# A helical minibinder against a Pedobacter DUF5615 protein

A tryptophan stood out at this site, its broad indole ring presented by a helix of our target, the DUF5615 domain-containing protein from Pedobacter. The site also took in a strand, its preceding loop and further helical surface, much of it acidic.

The target sequence: MNTFTNDWEFWLDENISPIIAKWLMEEINIKCISFHFLKLNKTSDIEVYNLARSKEKVIVISKDSDFPELVAWKGTPPKVIFLKFGNCSNKKFYEKLKSKIYDAMEELIYGDLDIFEINKD

The starting binder, 64 residues long: SPVMEELGRYQASLAGYKSRRLARREEGSEAAQKEVKKLSKEQSDVANEMSAFKKKHGLALTKQ

Modelled complex:
Amino acid sequence: MNTFTNDWEFWLDENISPIIAKWLMEEINIKCISFHFLKLNKTSDIEVYNLARSKEKVIVISKDSDFPELVAWKGTPPKVIFLKFGNCSNKKFYEKLKSKIYDAMEELIYGDLDIFEINKD
Amino acid sequence: SPVMEELGRYQASLAGYKSRRLARREEGSEAAQKEVKKLSKEQSDVANEMSAFKKKHGLALTKQ
Repeated sequence: MNTFTNDWEFWLDENISPIIAKWLMEEINIKCISFHFLKLNKTSDIEVYNLARSKEKVIVISKDSDFPELVAWKGTPPKVIFLKFGNCSNKKFYEKLKSKIYDAMEELIYGDLDIFEINKD
Repeated sequence: SPVMEELGRYQASLAGYKSRRLARREEGSEAAQKEVKKLSKEQSDVANEMSAFKKKHGLALTKQ
């Protein structure tokens, strides 16, 4: 068991394919749940924020700016990985996320950062 | 050491962005909201630089 992320959950917003959550769990060994499985895919950003806040150890992975802006304004928890790379295959999407996710986890879980942004390069 | 001094400068910069963001948020104005977005972006850029620096010098806590 990877203890680095002990008790932390990663919630993927509805614009991220649920297969990404599966691959993250299989390869990175983190607890990763898509909004589709949490039945949050029709829930407003503020409602998702409040749910994540009550659970505390949540990192929301988001592709649009609305949720990161909400966290920047209302505060942490939850914390955010903000994905600013464009439309691409699920495989390319996953490889880019994988290349940075350990950096994000280190700064968000053990550092003082609220939002870790992953840009395309 | 020079490496630890540089890491300290990164950490101080991140804390500075957080403090400035919190101060602007307490003001609550529309201008403050725009600045909070800008500060959050700048903080993220510094965090990415620090992460690369840590990996270069074997200071990263995470393992793959």

Nothing here was measured: every structure was computed, and every binding outcome was inferred from those predictions.

The binder's first helix faced target Trp73, Asp112 and Asp114. Its second helix ran from Trp73 along the target's strand to Asp103, Glu106 and Glu107, and its tail lay by target Phe4 and Tyr102. In each round, a variant was ranked against the best so far, which I'll call the working design.

## The tryptophan and the tail

Round 1 was Arg25→Ile, in the first helix. Once this change was made, the predicted interaction was undermined. The arginine had rested against target Trp73 and hydrogen-bonded to its backbone; with isoleucine, the binder could not be placed reliably. A short hydrocarbon side chain cannot donate that bond, which may explain the loss. Arg25 stayed.

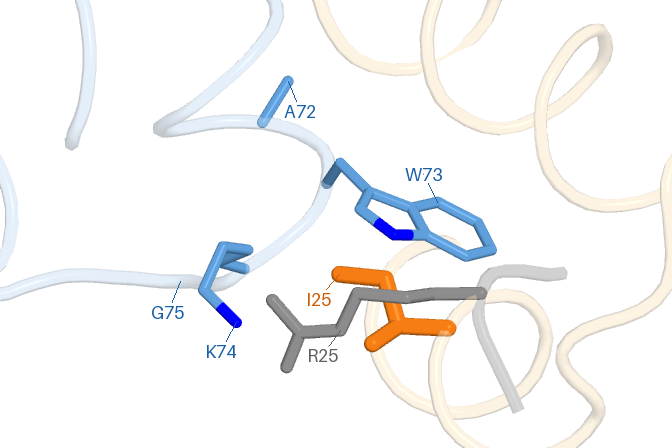
Arg25→Ile beside target Ala72, Trp73, Lys74 and Gly75, with the old side chain gray, the new one orange and target residues blue. These views use one predicted model apiece and draw its polar contacts as dashes; some don't hold up in repeat predictions, and the text doesn't count them.

As for round 2, Thr62→Leu in the tail, the binder was predicted to hold the target far more tightly. Leucine kept threonine's contacts with target Phe4, Tyr102 and Glu106, including a main-chain hydrogen bond to Glu106, and also reached Met105 and Tyr110. It probably filled this partly aromatic patch better. Elsewhere, binder Arg25 met target Lys74, and binder Gln64 bonded to the backbone of target Lys98. This became the working design.

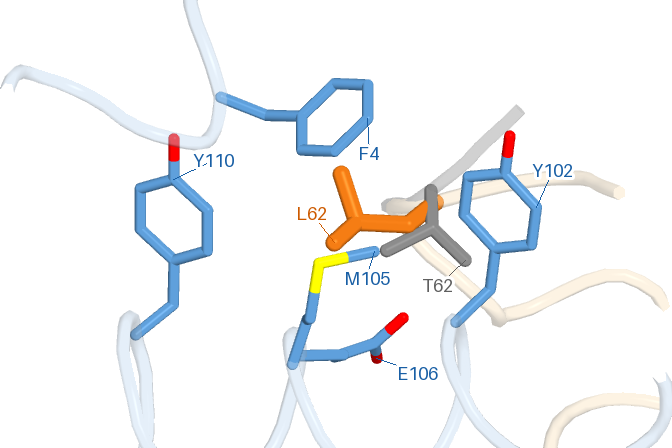
Thr62→Leu among target Phe4, Tyr102, Met105, Glu106 and Tyr110.

## The acidic loop, the strand and the tail

Round 3 paired Lys18→His in the first helix with Leu59→Arg in the tail. Once they were introduced, the modelled interaction weakened sharply. Lys18 had formed a salt bridge with target Asp114, while Leu59 had only grazed target Glu106. No dependable complex emerged. Histidine, shorter and mostly neutral, may have replaced lysine poorly, but the two effects could not be separated, and neither change was kept.

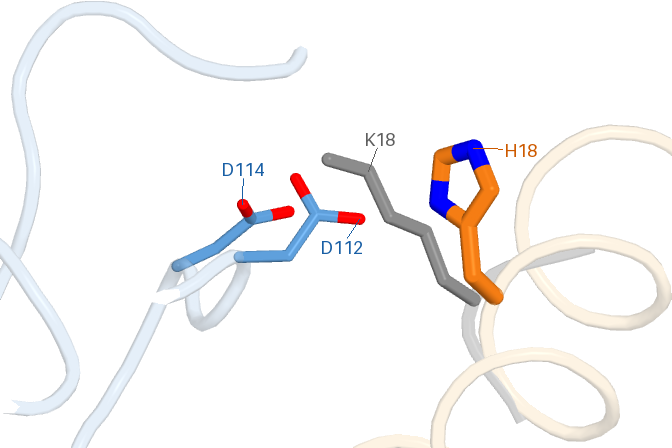
Lys18→His, laid onto the earlier design's pose, near target Asp112 and Asp114.

Round 4 combined Ser44→Val in the second helix with Leu62→Pro. If tested, this variant was expected to finish far behind the working design. Ser44 had touched target Glu117, and Leu62 had occupied the aromatic patch; now the binder's position was uncertain. Proline lacks a backbone amide hydrogen and branched valine sits poorly in helices, so either could have hurt. Both were dropped.

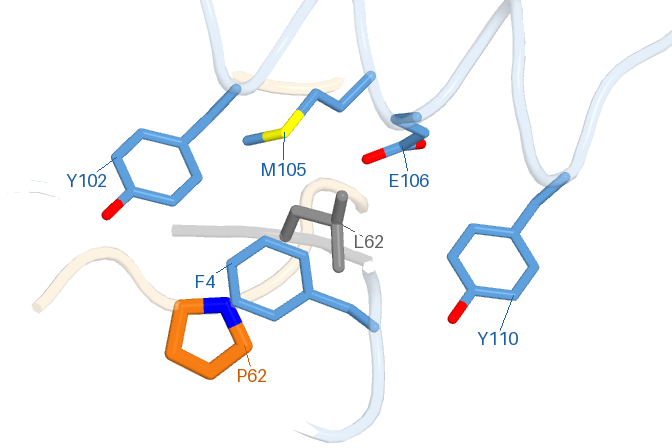
Leu62→Pro, superimposed on the earlier pose, with target Phe4, Tyr102, Met105, Glu106 and Tyr110.

In round 5, Lys18→Arg with Asn48→Tyr was predicted to be highly detrimental to binding. Lys18 had paired with target Asp114, and Asn48, in the second helix, had lain against target Phe116 while bonding to the Glu117 backbone. The variant gave no trustworthy arrangement and was set aside. Arginine preserved the charge, so I suspect the bulky tyrosine, though it was never tried alone.

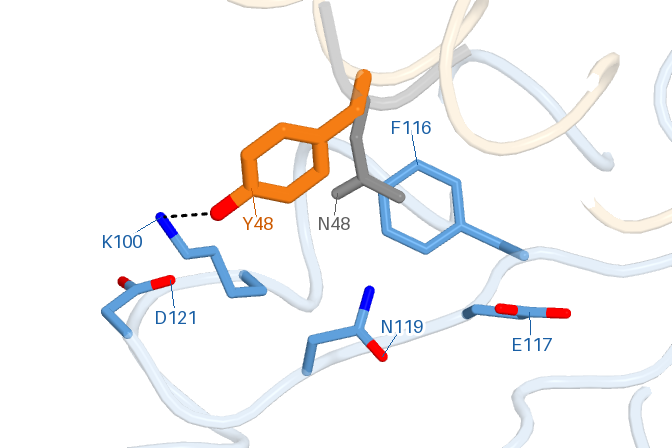
Asn48→Tyr near target Lys100, Phe116, Glu117 and Asn119.

Round 6, Ser44→Lys with Lys63→His, likely made a much looser binder, by prediction. Ser44 had contacted target Glu117, and Lys63 in the tail had just brushed target Tyr102. A lysine near a glutamate might look attractive, but opposite charges also need suitable geometry. With no settled placement, the contacts could not explain the result, and the working design stood.

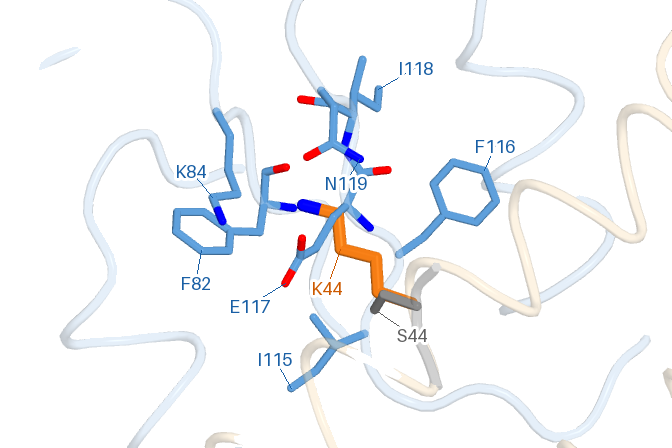
Ser44→Lys, overlaid on the earlier pose, with target Phe82, Lys84, Ile115 and Glu117.

## The first helix

Round 7 brought Arg21→Ile and Arg24→Leu. Once they were made, the predicted interaction was strengthened. Position 21 traded a salt bridge with target Asp114 for a faint touch on Ala72, and position 24 stayed at the fringe of target Trp73. Binder Lys18 and Arg25 gained hydrogen bonds to the backbones of target Asp112 and Ala72, respectively, although Arg25 left target Lys74 and binder Met50 left target Glu107. Perhaps thinning a crowd of positive charges let the remaining ones settle better. Both changes were carried forward.

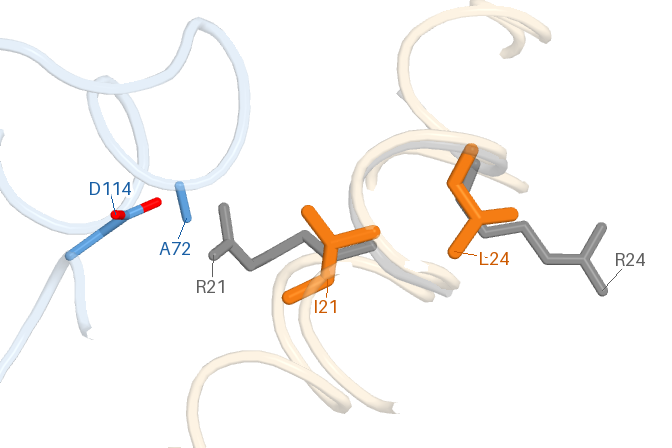
Arg21→Ile and Arg24→Leu with target Ala72 and Asp114.

## The second helix and its neighbors

With round 8's Lys54→Gly, the binder was predicted to hold the target far more loosely. Lys54 had made salt bridges to target Glu106 and Glu107, and without it no convincing complex formed. Glycine removed the charge and also tends to destabilize helices; both effects plausibly contributed. Lys54 stayed.

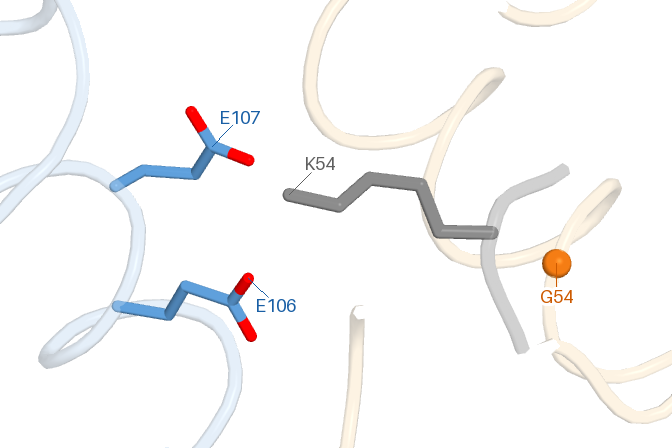
Lys54→Gly opposite target Glu106 and Glu107.

Once Ser40→Ala was introduced in round 9, the modelled interaction persisted essentially unaltered. Serine had skimmed target Ala72 and Ile115, and alanine skimmed only Ala72. The hydroxyl apparently contributed little, and the change was not adopted.

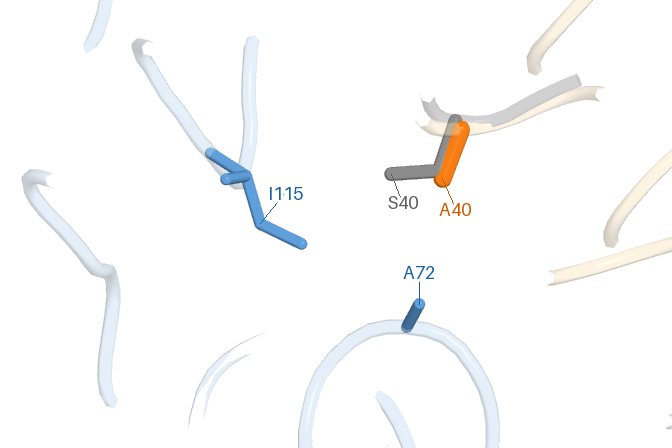
Ser40→Ala beside target Ala72 and Ile115.

Round 10 joined Ser44→Ala to Ala60→Lys in the tail. In a test, this pair was expected to trail the working design badly. Ala44 still touched target Glu117 but lacked serine's hydrogen bond to the Ile115 backbone, and position 60 lost its light contact with target Glu106. Binder Lys18, Lys55 and Leu61 also lost polar links to target Asp112, Asp103 and Glu106, respectively. New contacts from binder Arg25 and Gln43 apparently did not make up for these scattered losses. Neither change was kept.

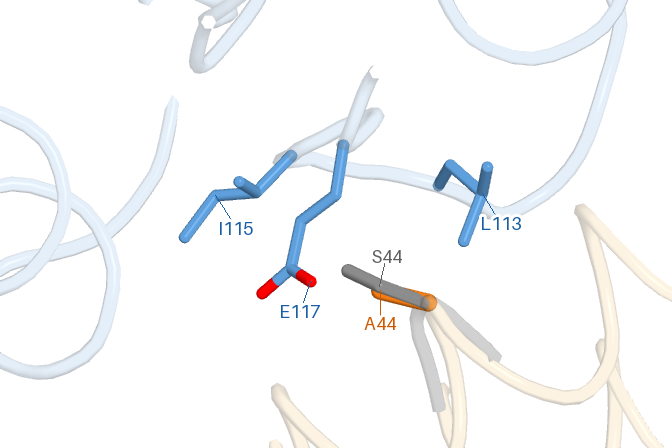
Ser44→Ala with target Leu113, Ile115 and Glu117.

Round 11, Lys18→His with Arg25→Ala, was computed to be strongly detrimental to binding. Lys18 had engaged target Asp114 and the Asp112 backbone, while Arg25 had leaned on target Trp73 and bonded to its backbone and Ala72's. The variant found no clear seat and was discarded. Removing long, charged hydrogen-bond donors from both spots probably released the first helix.

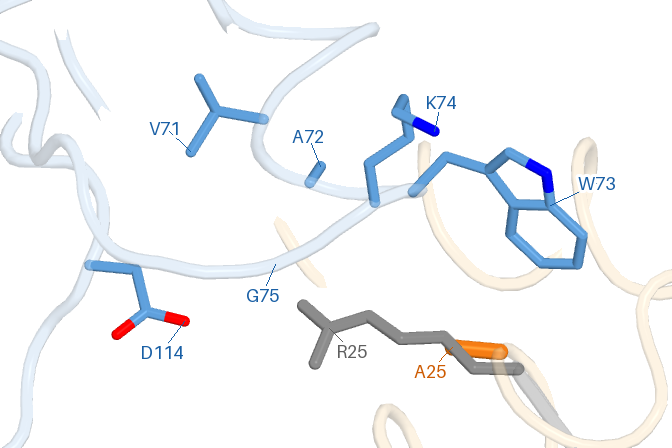
Arg25→Ala, laid onto the earlier pose, near target Val71 through Gly75 and Asp114.

In round 12, Gln33→Lys with Ser44→Trp made the binder neither tighter nor looser in the predictions. Lys33 lay against target Trp73 as glutamine had. Trp44 gave up serine's hydrogen bond but spread across target Pro68, Phe82, Ile115 and Glu117. Among other shifts, binder Lys41 lost both its salt bridge to target Glu117 and its unfavorable closeness to target Lys84. Gains and losses may have cancelled, and the working design stood.

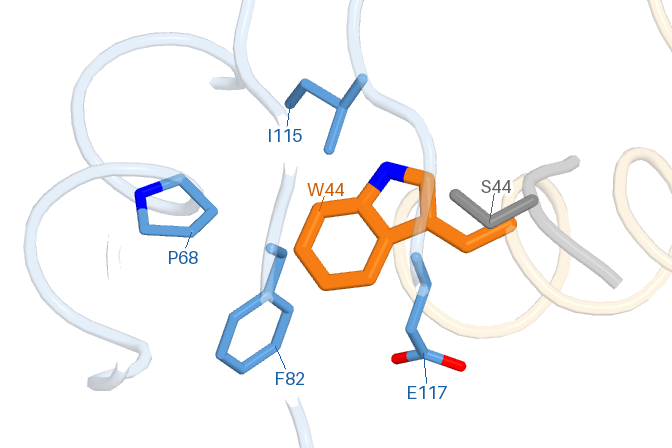
Ser44→Trp among target Pro68, Phe82, Ile115 and Glu117.

Once Gln33→Lys and Ser51→Ile were made in round 13, the predicted interaction was preserved at about the same level. Position 33 again stayed on target Trp73. Isoleucine extended serine's contact with target Asp103 to Glu107 and Phe116, while binder Gln43 slipped off target Leu113. Covering acidic groups with hydrocarbon may have offered little net benefit. The pair was not retained.

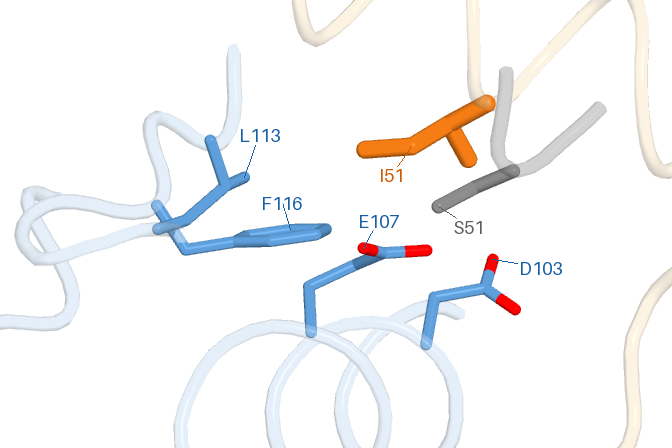
Ser51→Ile with target Asp103, Glu107, Leu113 and Phe116.

As for round 14, Lys41→Arg with Ser51→Ile, predicted binding was much like the working design's. Ile51 made the same broader contacts, and binder Gln43 again left target Leu113. Arg41 remained near the like-charged target Lys84 but lost lysine's salt bridge to Glu117, suggesting that this bridge was dispensable or compensated for. Neither change went forward.

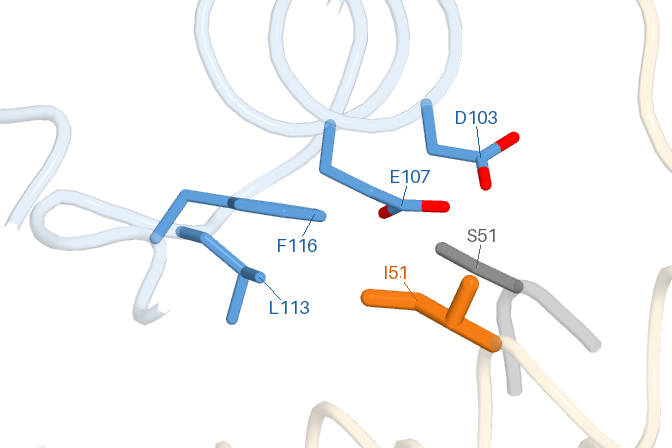
Ser51→Ile in this variant, beside target Asp103, Glu107, Leu113 and Phe116.

Once Leu24→Ile and Ala47→Ile were introduced in round 15, the modelled interaction weakened greatly. Leu24 had scarcely reached target Trp73, whereas Ala47 had sat directly against target Leu113. The variant could not be positioned with any certainty and was dropped. Crowding at position 47 was a plausible cause, though the change at 24 could not be excluded.

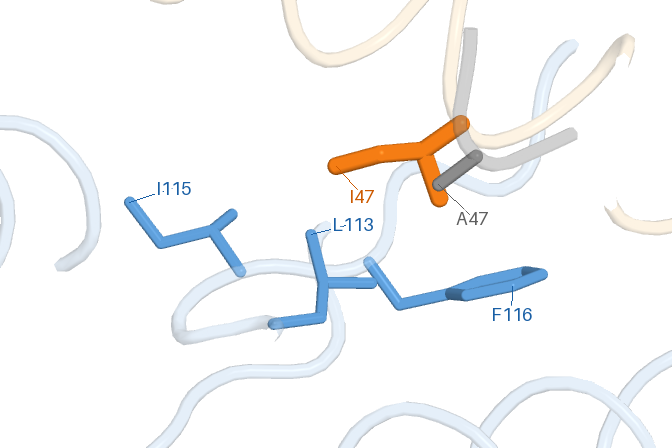
Ala47→Ile near target Leu113, Ile115 and Phe116.

## Around the target's Asp103

Round 16 combined Gln33→Lys with Leu62→His. If tested, it was expected to come out ahead of the working design. Lys33 kept the contact with target Trp73. His62 gave up target Met105 and Tyr110, retained Phe4, Tyr102 and Glu106, and added a hydrogen bond to Asp103. Meanwhile, binder Leu61 settled against target Phe4 and Tyr110. The tail seemed to have divided the work, histidine adding a polar contact while its neighbor covered aromatic surface. Neither change was tried alone, and both entered the working design.

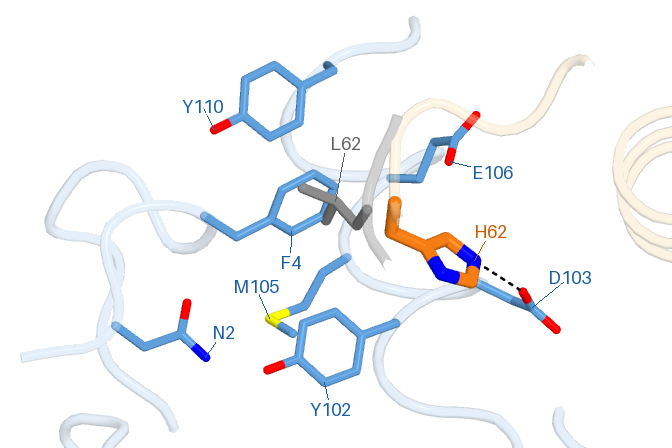
Leu62→His among target Phe4, Tyr102, Asp103, Met105, Glu106 and Tyr110.

Round 17, Lys55→Ile in the second helix with Leu59→Phe, was predicted to be very harmful to binding. Lys55's salt bridge with target Asp103 gave way to a glancing contact, and Phe59 found no steady partner where leucine had brushed target Glu106. Binder Lys18 also lost its bond to the backbone of target Asp112. The missing charge pair probably mattered, and both changes were rejected.

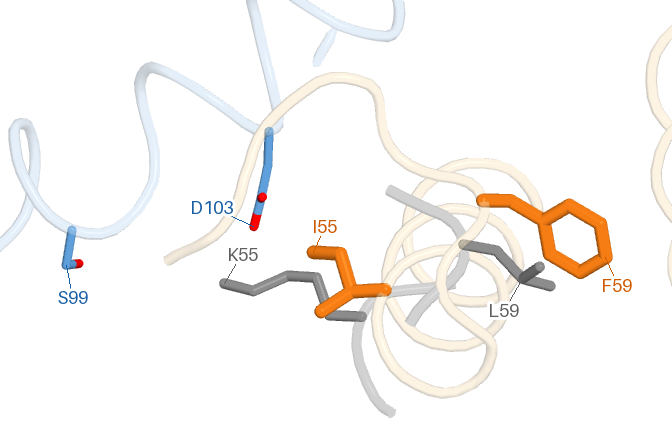
Lys55→Ile and Leu59→Phe with target Ser99 and Asp103.

In round 18, Asn48→Asp with Lys55→Gln likely made a far looser binder, according to the prediction. Asp48 exchanged asparagine's hydrogen bond to the backbone of target Glu117 for a salt bridge with Lys100. Gln55 hydrogen-bonded to target Asp103 in place of a salt bridge, and binder Gln64 left target Tyr102. Aspartate cannot donate as asparagine does, and glutamine has no charge, so the new contacts were presumably poor substitutes. Neither change was kept.

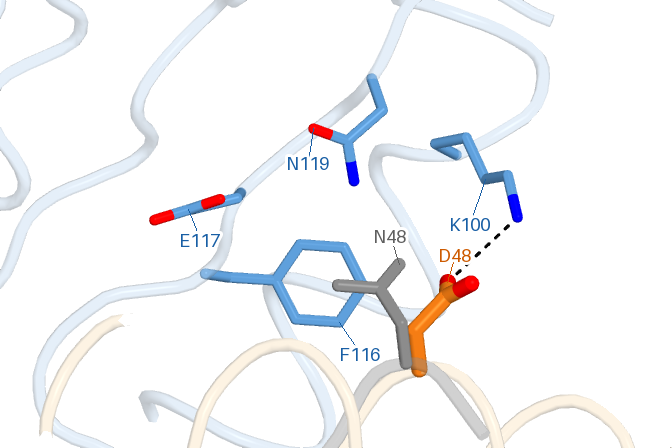
Asn48→Asp near target Lys100, Phe116, Glu117 and Asn119.

## The whole interface

The best design came from round 16. It carried Arg21→Ile, Arg24→Leu, Gln33→Lys and, by way of leucine, Thr62→His. It ranked far above the start, with a confidently predicted interface.

Its sequence: SPVMEELGRYQASLAGYKSRILALREEGSEAAKKEVKKLSKEQSDVANEMSAFKKKHGLALHKQ

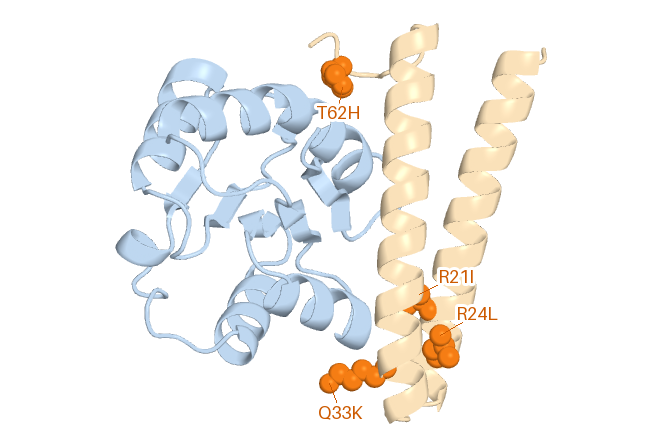
The whole final complex, with the target pale blue, the binder pale orange and side chains that differ from the start as orange spheres.

So what did this target want? The predictions favored positive side chains at particular binder positions: Arg25 against target Trp73 and its backbone, Lys54 by target Glu106 and Glu107, and, on the evidence of paired changes, Lys18 at the acidic loop and Lys55 by target Asp103. Charge was not useful everywhere, since binder positions 21 and 24 together did better as hydrophobic residues.

Along the target's strand and loop, the predictions favored keeping the binder's hydrogen-bonding Asn48 and small Ala47. Position 44 followed no simple size rule: serine served and tryptophan was tolerated, while alanine, valine and lysine variants fell far behind, each alongside another change. In the tail, they favored covering target Phe4, Tyr102 and Tyr110, either with Leu62 or with Leu61 beside a His62 that also bonded to target Asp103.

They argued against stripping out those anchoring charges, and against variants with glycine in the second helix or proline at position 62. Extra contact alone, as at position 51, brought no predicted gain.